Mutating a minibinder against a Chloroflexota HEPN domain protein

The target was a HEPN domain-containing protein from Chloroflexota.

Target sequence: MFDLTIQNAINLELNRAETARSSANEGMARVCARRAAGIAIRALFTAAGEAILDPSAYVLLARLQALESTPAEIKTIAGNLLTRVNPDYTLPSQTDLIAQARILIEWAGKQIKGEHFD

Starting binder sequence: SKEDKELKKEFEKLIKRLEKAHDKGDKDKVEELMDKIEDLGVEHQDSKVAKKQMKKYFKLVDYLGI

The two are predicted to dock like this:
Amino acid sequence: MFDLTIQNAINLELNRAETARSSANEGMARVCARRAAGIAIRALFTAAGEAILDPSAYVLLARLQALESTPAEIKTIAGNLLTRVNPDYTLPSQTDLIAQARILIEWAGKQIKGEHFD
Amino acid sequence: SKEDKELKKEFEKLIKRLEKAHDKGDKDKVEELMDKIEDLGVEHQDSKVAKKQMKKYFKLVDYLGI
Repeated sequence: MFDLTIQNAINLELNRAETARSSANEGMARVCARRAAGIAIRALFTAAGEAILDPSAYVLLARLQALESTPAEIKTIAGNLLTRVNPDYTLPSQTDLIAQARILIEWAGKQIKGEHFD
Repeated sequence: SKEDKELKKEFEKLIKRLEKAHDKGDKDKVEELMDKIEDLGVEHQDSKVAKKQMKKYFKLVDYLGI
């Protein structure tokens, strides 16, 4: 679980993403979803005792995706959030990056509960 | 307004630097500049200037395939 300050920052970015989507601005929705996920990942790595020297959401997602311990579903979500517009590779039009960001964020929060269950 | 002119100038500066970094194959600088442009766009989400500049940015990203 994230502390209240971090949760509020995540919710702000998720709300920005929803607002952008409601205005048919999927570019900004993607940006804000990525930023929300980045806040969660930063909190996760900080809780694990890692020194975070202000890396971008993009760097945080790539680092999370590269960890062997990261669940496959979360690696897939991280990859989708990392995807830039590329003529050779694009996300399917039905991919809901805000929903995927929420899944990743919920997972990250469960890792941070301050109780290690093994 | 003066604030709008300054904001437009900042976006144009970052976007031009992004184009140059891409032309040089400097992938780290490309990522850094994309992050800066996106942060600026979010900070000024309600600005018409920022909305126009972000539209240009997204078109450029699509054109360059980055």

All structures and binding effects described here were predicted, not measured.

With Glu31→Gln + Asp39→Leu, the predicted consequence for complex formation was a large loss. Both positions lay in the binder's second helix. Gln31 kept the contact with target Tyr58, whereas Leu39 only grazed target Arg35, formerly the salt-bridge partner of Asp39. That was the visible change, but it need not have caused the loss. The starting design remained the incumbent.

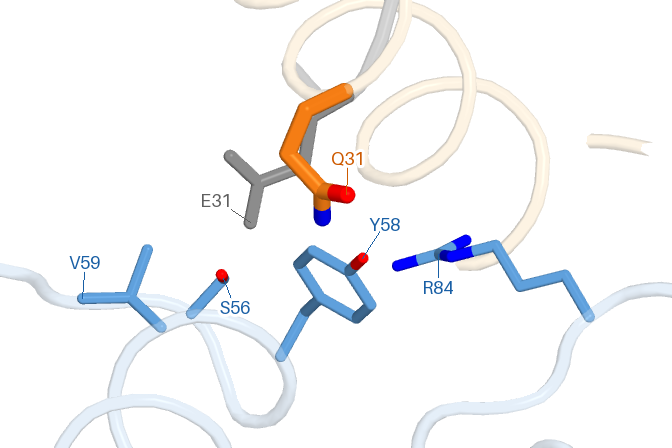
Glu31→Gln near target Tyr58 and Arg84, with the old side chain gray, the new one orange and target residues blue. The close-ups each come from a single predicted structure, whose polar contacts are dashed; the discussion ignores those that don't recur across predictions.

The binder bearing Glu38→Met + Val42→Lys + Phe58→Lys was predicted to fall far short of the incumbent. It could not be placed reliably. Glu38 had paired with target Arg34, Val42 had touched target Arg16, Met28 and Arg35, and Phe58, in the third helix, had covered target Gly27, Met28 and Val31. Lysines plausibly suited neither the arginines nor the nonpolar patch.

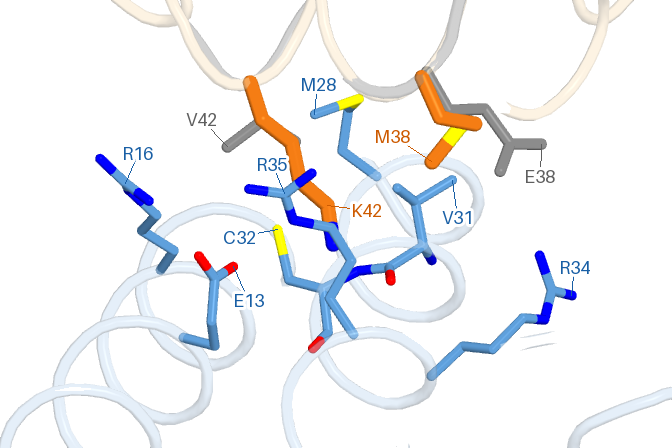
Val42→Lys and Glu38→Met overlaid on the incumbent's pose, near target Arg16, Arg34 and Arg35.

Val42→Ile + Gln45→Lys pushed predicted binding sharply downward. Val42 and the loop residue Gln45 had both rested against target Arg16. The binder now docked differently, with Ile42 on target Gly27, Val31, Val85 and Tyr89, and Lys45 skimming target Asn25 and Tyr89. Extra bulk or positive charge may have disfavored the original arrangement.

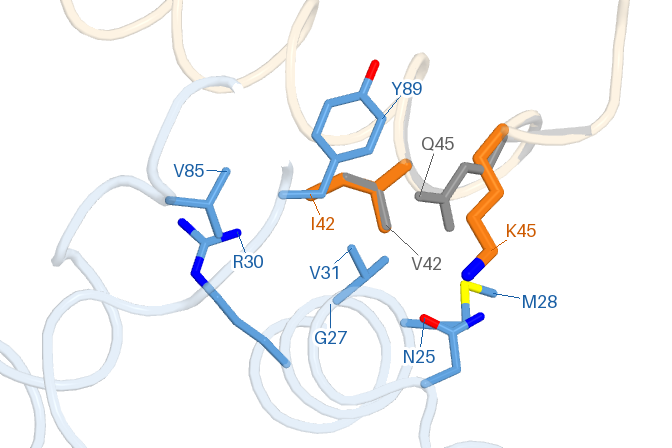
Val42→Ile and Gln45→Lys in the variant's pose, near target Asn25, Val31 and Tyr89.

For Met34→Lys + Val42→Phe, the computed effect on association was a heavy loss. Second-helix Met34 had lain against target Arg84, where lysine now brought like charges together. The binder shifted, and Phe42 reached the same target residues as Ile42 had, suggesting that the valine's original site had little spare room.

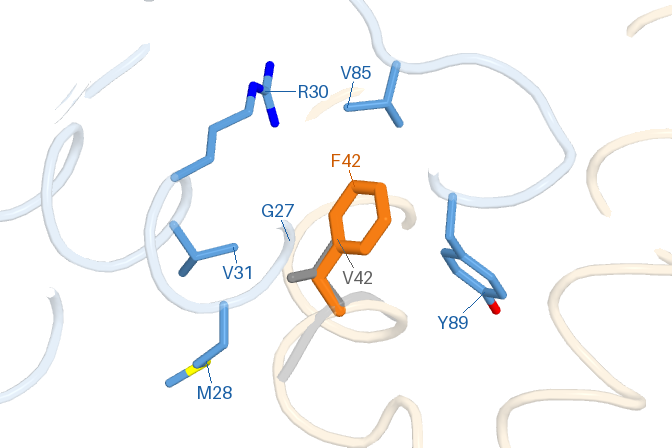
Val42→Phe in the variant's pose, near target Gly27, Val31, Val85 and Tyr89.

The variant carrying Glu38→Trp + Gly65→Phe fared far worse than the incumbent in prediction. No dependable binding geometry emerged. Tryptophan could not reproduce the salt bridge from Glu38 to target Arg34, while phenylalanine added bulk to a terminal loop that had only brushed target Val85.

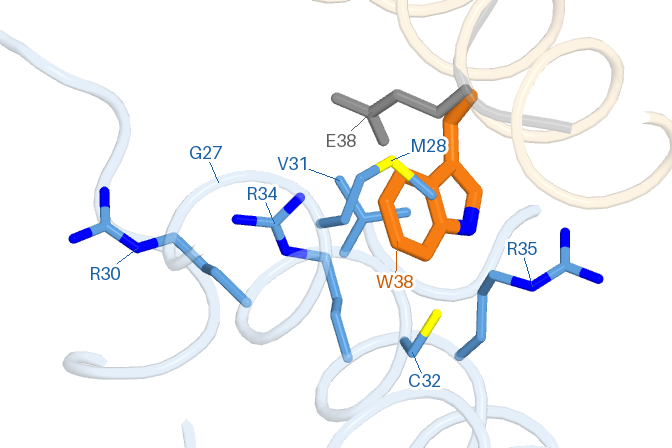
Glu38→Trp overlaid on the incumbent's pose, near target Val31 and Arg34.

Glu31→Ala + Gly41→Asp + Gly65→Pro drove modelled binding steeply down. The binder's position became uncertain. Alanine offered less surface to target Tyr58, aspartate put a charge where second-helix Gly41 had skirted target Met28, and proline constrained the terminal loop. Any of these might have contributed.

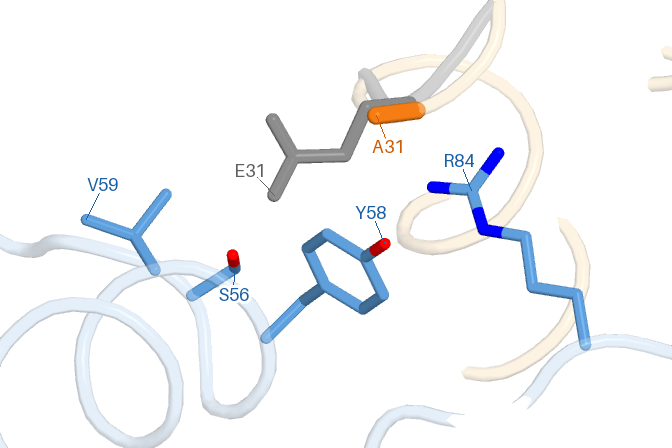
Glu31→Ala overlaid on the incumbent's pose, near target Tyr58 and Val59.

The expected result of Glu38→Pro + Gln45→Pro was a large loss of binding. No convincing complex formed in the model. The side chains serving target Val31, Arg34 and Arg16 were gone, and proline, lacking a backbone amide hydrogen, may also have disturbed the second helix.

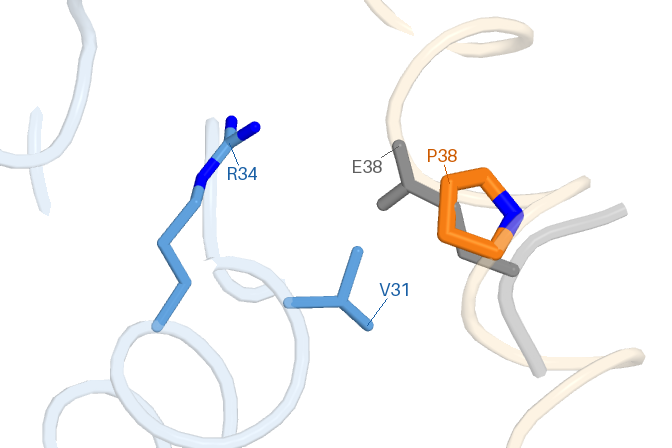
Glu38→Pro beside target Val31 and Arg34.

A binder with Asp35→Tyr + Glu38→Arg + Phe58→Asn was predicted to trail the incumbent badly. Its docking was unresolved. Second-helix Asp35 had hydrogen-bonded to target Ser56. Besides replacing it, the mutations reversed the charge facing target Arg34 and offered a small polar amide to the patch around target Met28, both plausible liabilities.

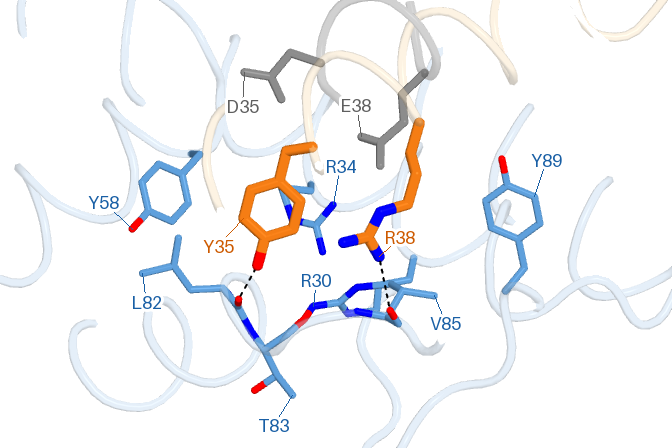
Glu38→Arg and Asp35→Tyr with target Arg34, Tyr58 and Leu82.

Asp35→Ile + Gly65→Leu lowered predicted binding greatly. In an altered pose, Ile35 met target Arg34, Tyr58 and Leu82 instead of Ser56, and Leu65 found no lasting partner. The new nonpolar contacts apparently did not compensate for leaving the original arrangement.

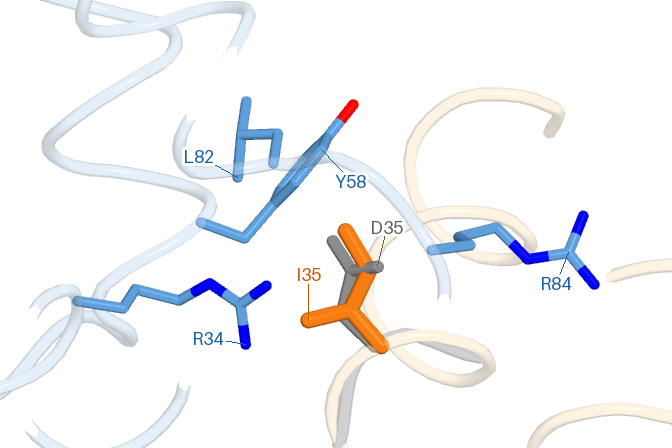
Asp35→Ile in the variant's pose, near target Arg34, Tyr58 and Leu82.

For Asp35→Ser + Asp39→Glu + Phe58→Tyr, the predicted consequence was a severe loss. The model settled on no trustworthy placement, although each mutation was chemically modest. Glutamate lengthened the acid facing target Arg35, and tyrosine brought a hydroxyl toward target Gly27, Met28 and Val31, where it may have lacked room or a partner.

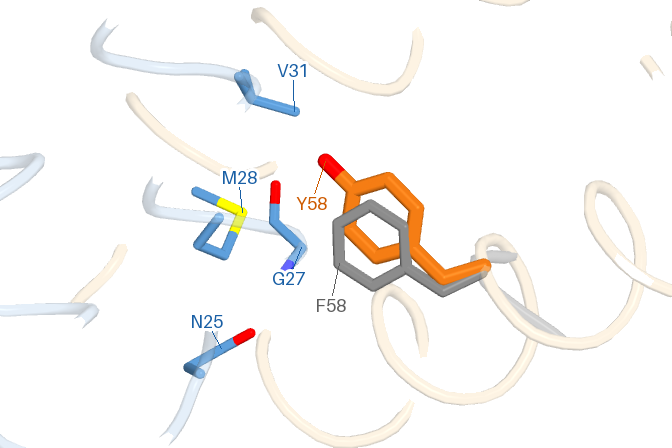
Phe58→Tyr overlaid on the incumbent's pose, near target Gly27, Met28 and Val31.

The binder bearing Asp35→Ser + Gln45→Tyr outperformed the incumbent in prediction and replaced it. Ser35 gave up the hydrogen bond to target Ser56, making only glancing contact there and with Arg84. Tyr45 kept the contact with target Arg16, hydrogen-bonded to the backbone of Arg16 and Ala20, and reached target Met28, which binder Val42 no longer touched. The ring's wider reach probably helped, though neither mutation was tested alone.

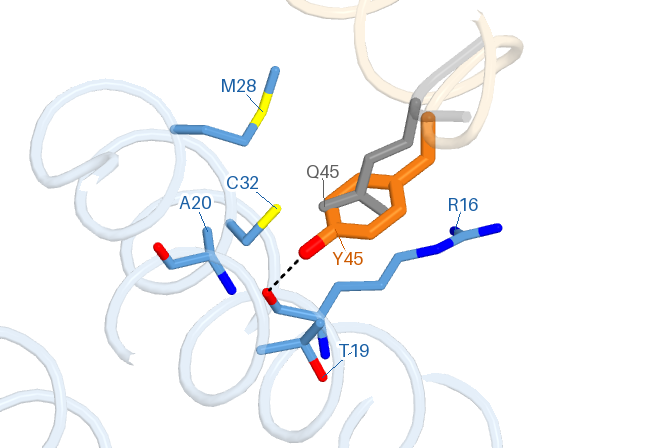
Gln45→Tyr among target Arg16, Ala20 and Met28.

Glu31→Tyr + Met34→Asp + Gly41→Lys sent computed binding far downward. The variant had no well-defined place on the target. In the new incumbent, Glu31 had touched target Tyr58 and formed a salt bridge with Arg84, against which binder Met34 also lay. The mutations removed that acid, exchanged a flexible nonpolar chain for a short charged one, and placed lysine near target Met28.

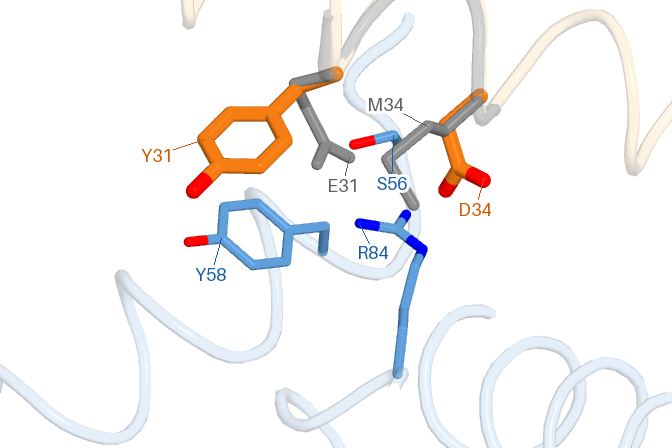
Glu31→Tyr and Met34→Asp overlaid on the incumbent's pose, near target Tyr58 and Arg84.

With Glu31→Trp + Asp39→Gly + Tyr45→Leu, the predicted consequence for complex formation was a gain, and this variant became the incumbent. Trp31 lost the salt bridge to target Arg84 but spread across target Tyr58, Val59 and Ala62, a surface suited to a broad ring. Binder Met34 moved from target Arg84 to Tyr58, which binder Glu38 now also touched and hydrogen-bonded.

Meanwhile, Gly39 scarcely reached target Arg35, and Leu45 retained target Arg16 without the backbone hydrogen bonds or the Met28 contact. Closer packing around target Tyr58 may have outweighed these losses. The Asp39 salt bridge was evidently dispensable here, so its removal was an incomplete explanation for the first variant's result.

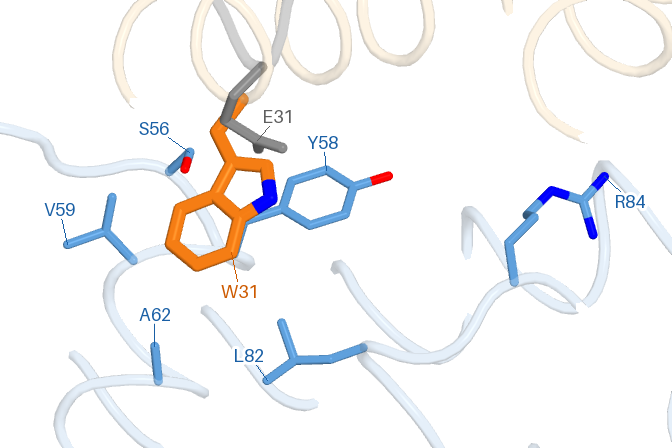
Glu31→Trp among target Tyr58, Val59, Ala62 and Arg84.

The variant with Met34→Leu + Val42→Gln was expected to bind far less well than the incumbent. Its orientation could not be established. Branched leucine may have fitted target Tyr58 less readily than methionine, or glutamine may have been too long for the valine's site against target Arg16 and Arg35.

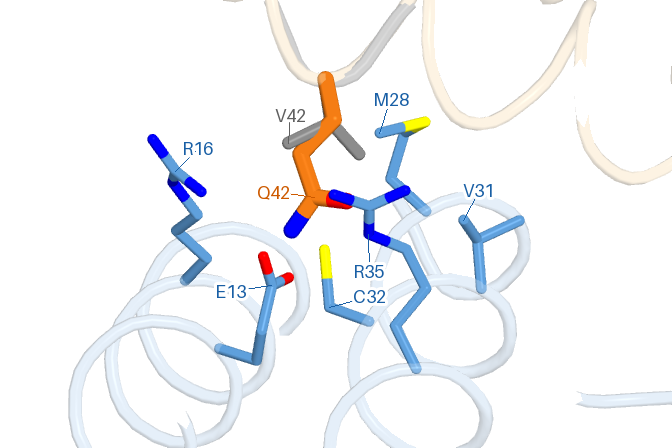
Val42→Gln overlaid on the incumbent's pose, near target Arg16 and Arg35.

Met54→Leu + Ile66→Val cut predicted binding sharply. Third-helix Met54 had leaned on target Met28, and terminal Ile66 had just reached target Arg84. Neither replacement held a persistent contact. Methionine's reach may have mattered, since it had made the more substantial interaction.

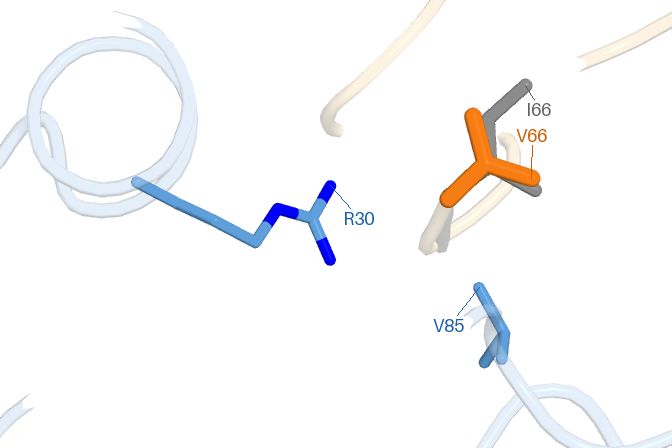
Ile66→Val in the variant's pose, with target Arg30 and Val85.

The modelled effect of Val42→Leu + Phe58→Tyr was a large loss. No credible docking remained. Leucine enlarged the side chain against target Arg16 and Arg35, and tyrosine again added a hydroxyl at the nonpolar patch around target Met28. Both sites seemed sensitive to small additions, although their effects could not be separated.

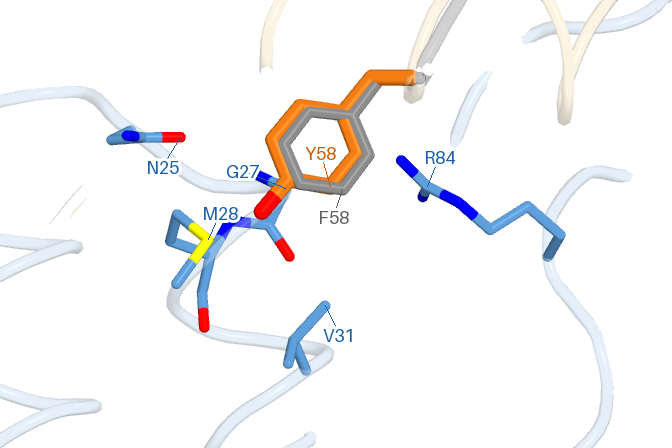
Phe58→Tyr overlaid on the incumbent's pose, near target Gly27, Met28 and Val31.

The binder bearing Val42→Trp + Asp62→Ser + Tyr63→Trp ranked far below the incumbent in predicted binding. Its placement was doubtful. In the third helix, Asp62 had touched target Val85, while Tyr63 had no regular partner. Crowding by Trp42 near target Arg16 would be consistent with the other substitutions of that valine, all of them larger.

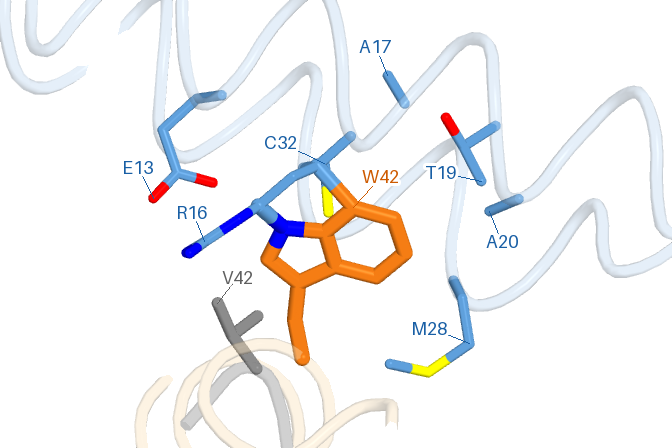
Val42→Trp near target Arg16, Ala20 and Met28.

Glu38→Asp + Tyr57→Phe pushed expected binding far downward. The complex could not be modelled with assurance. Third-helix Tyr57 had been peripheral to target Tyr58, whereas Glu38 had engaged target Val31, Arg34 and Tyr58 together. Aspartate kept the charge but may have been too short to span them.

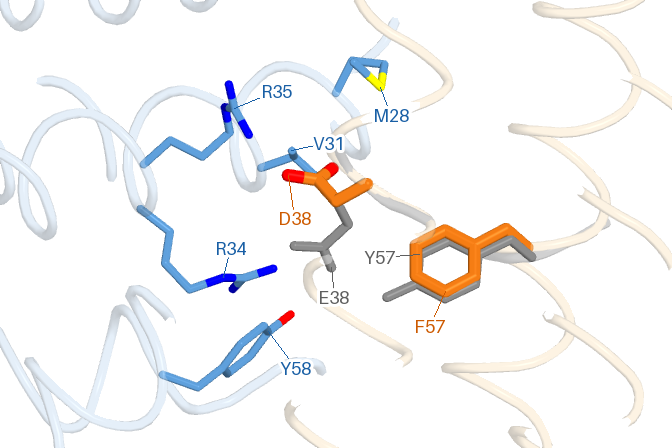
Glu38→Asp and Tyr57→Phe overlaid on the incumbent's pose, near target Val31, Arg34 and Tyr58.

The best design overall differed from the start by Glu31→Trp + Asp35→Ser + Asp39→Gly + Gln45→Leu. It was predicted to bind far better, with a confidently modelled interface.

Final binder sequence: SKEDKELKKEFEKLIKRLEKAHDKGDKDKVWELMSKIEGLGVEHLDSKVAKKQMKKYFKLVDYLGI

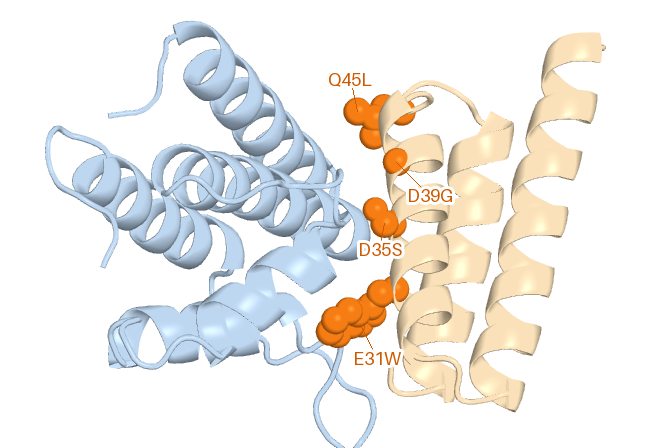
The final complex, with the target pale blue, the binder pale orange and side chains that differ from the start as orange spheres.

The predictions favored an interface carried by the binder's second and third helices. It had a broad aromatic ring at position 31 over target Tyr58, Val59 and Ala62, supported by flexible methionine at 34, and a full-length glutamate at 38 linking target Arg34 and Tyr58. Compact valine at 42 lay against target Arg16 and Arg35, with leucine or tyrosine at 45 also covering Arg16. Methionine at 54 and phenylalanine at 58 served the nonpolar patch around target Met28, and aspartate at 62 met target Val85. Small, uncharged residues sufficed at 35 and 39.

Because mutations always came in combination, the cautions remained inferences. The predictions disfavored enlarging binder Val42, changing the charge or length of Glu38, making position 58 more polar, shortening Met54, and placing lysine near the target's arginines.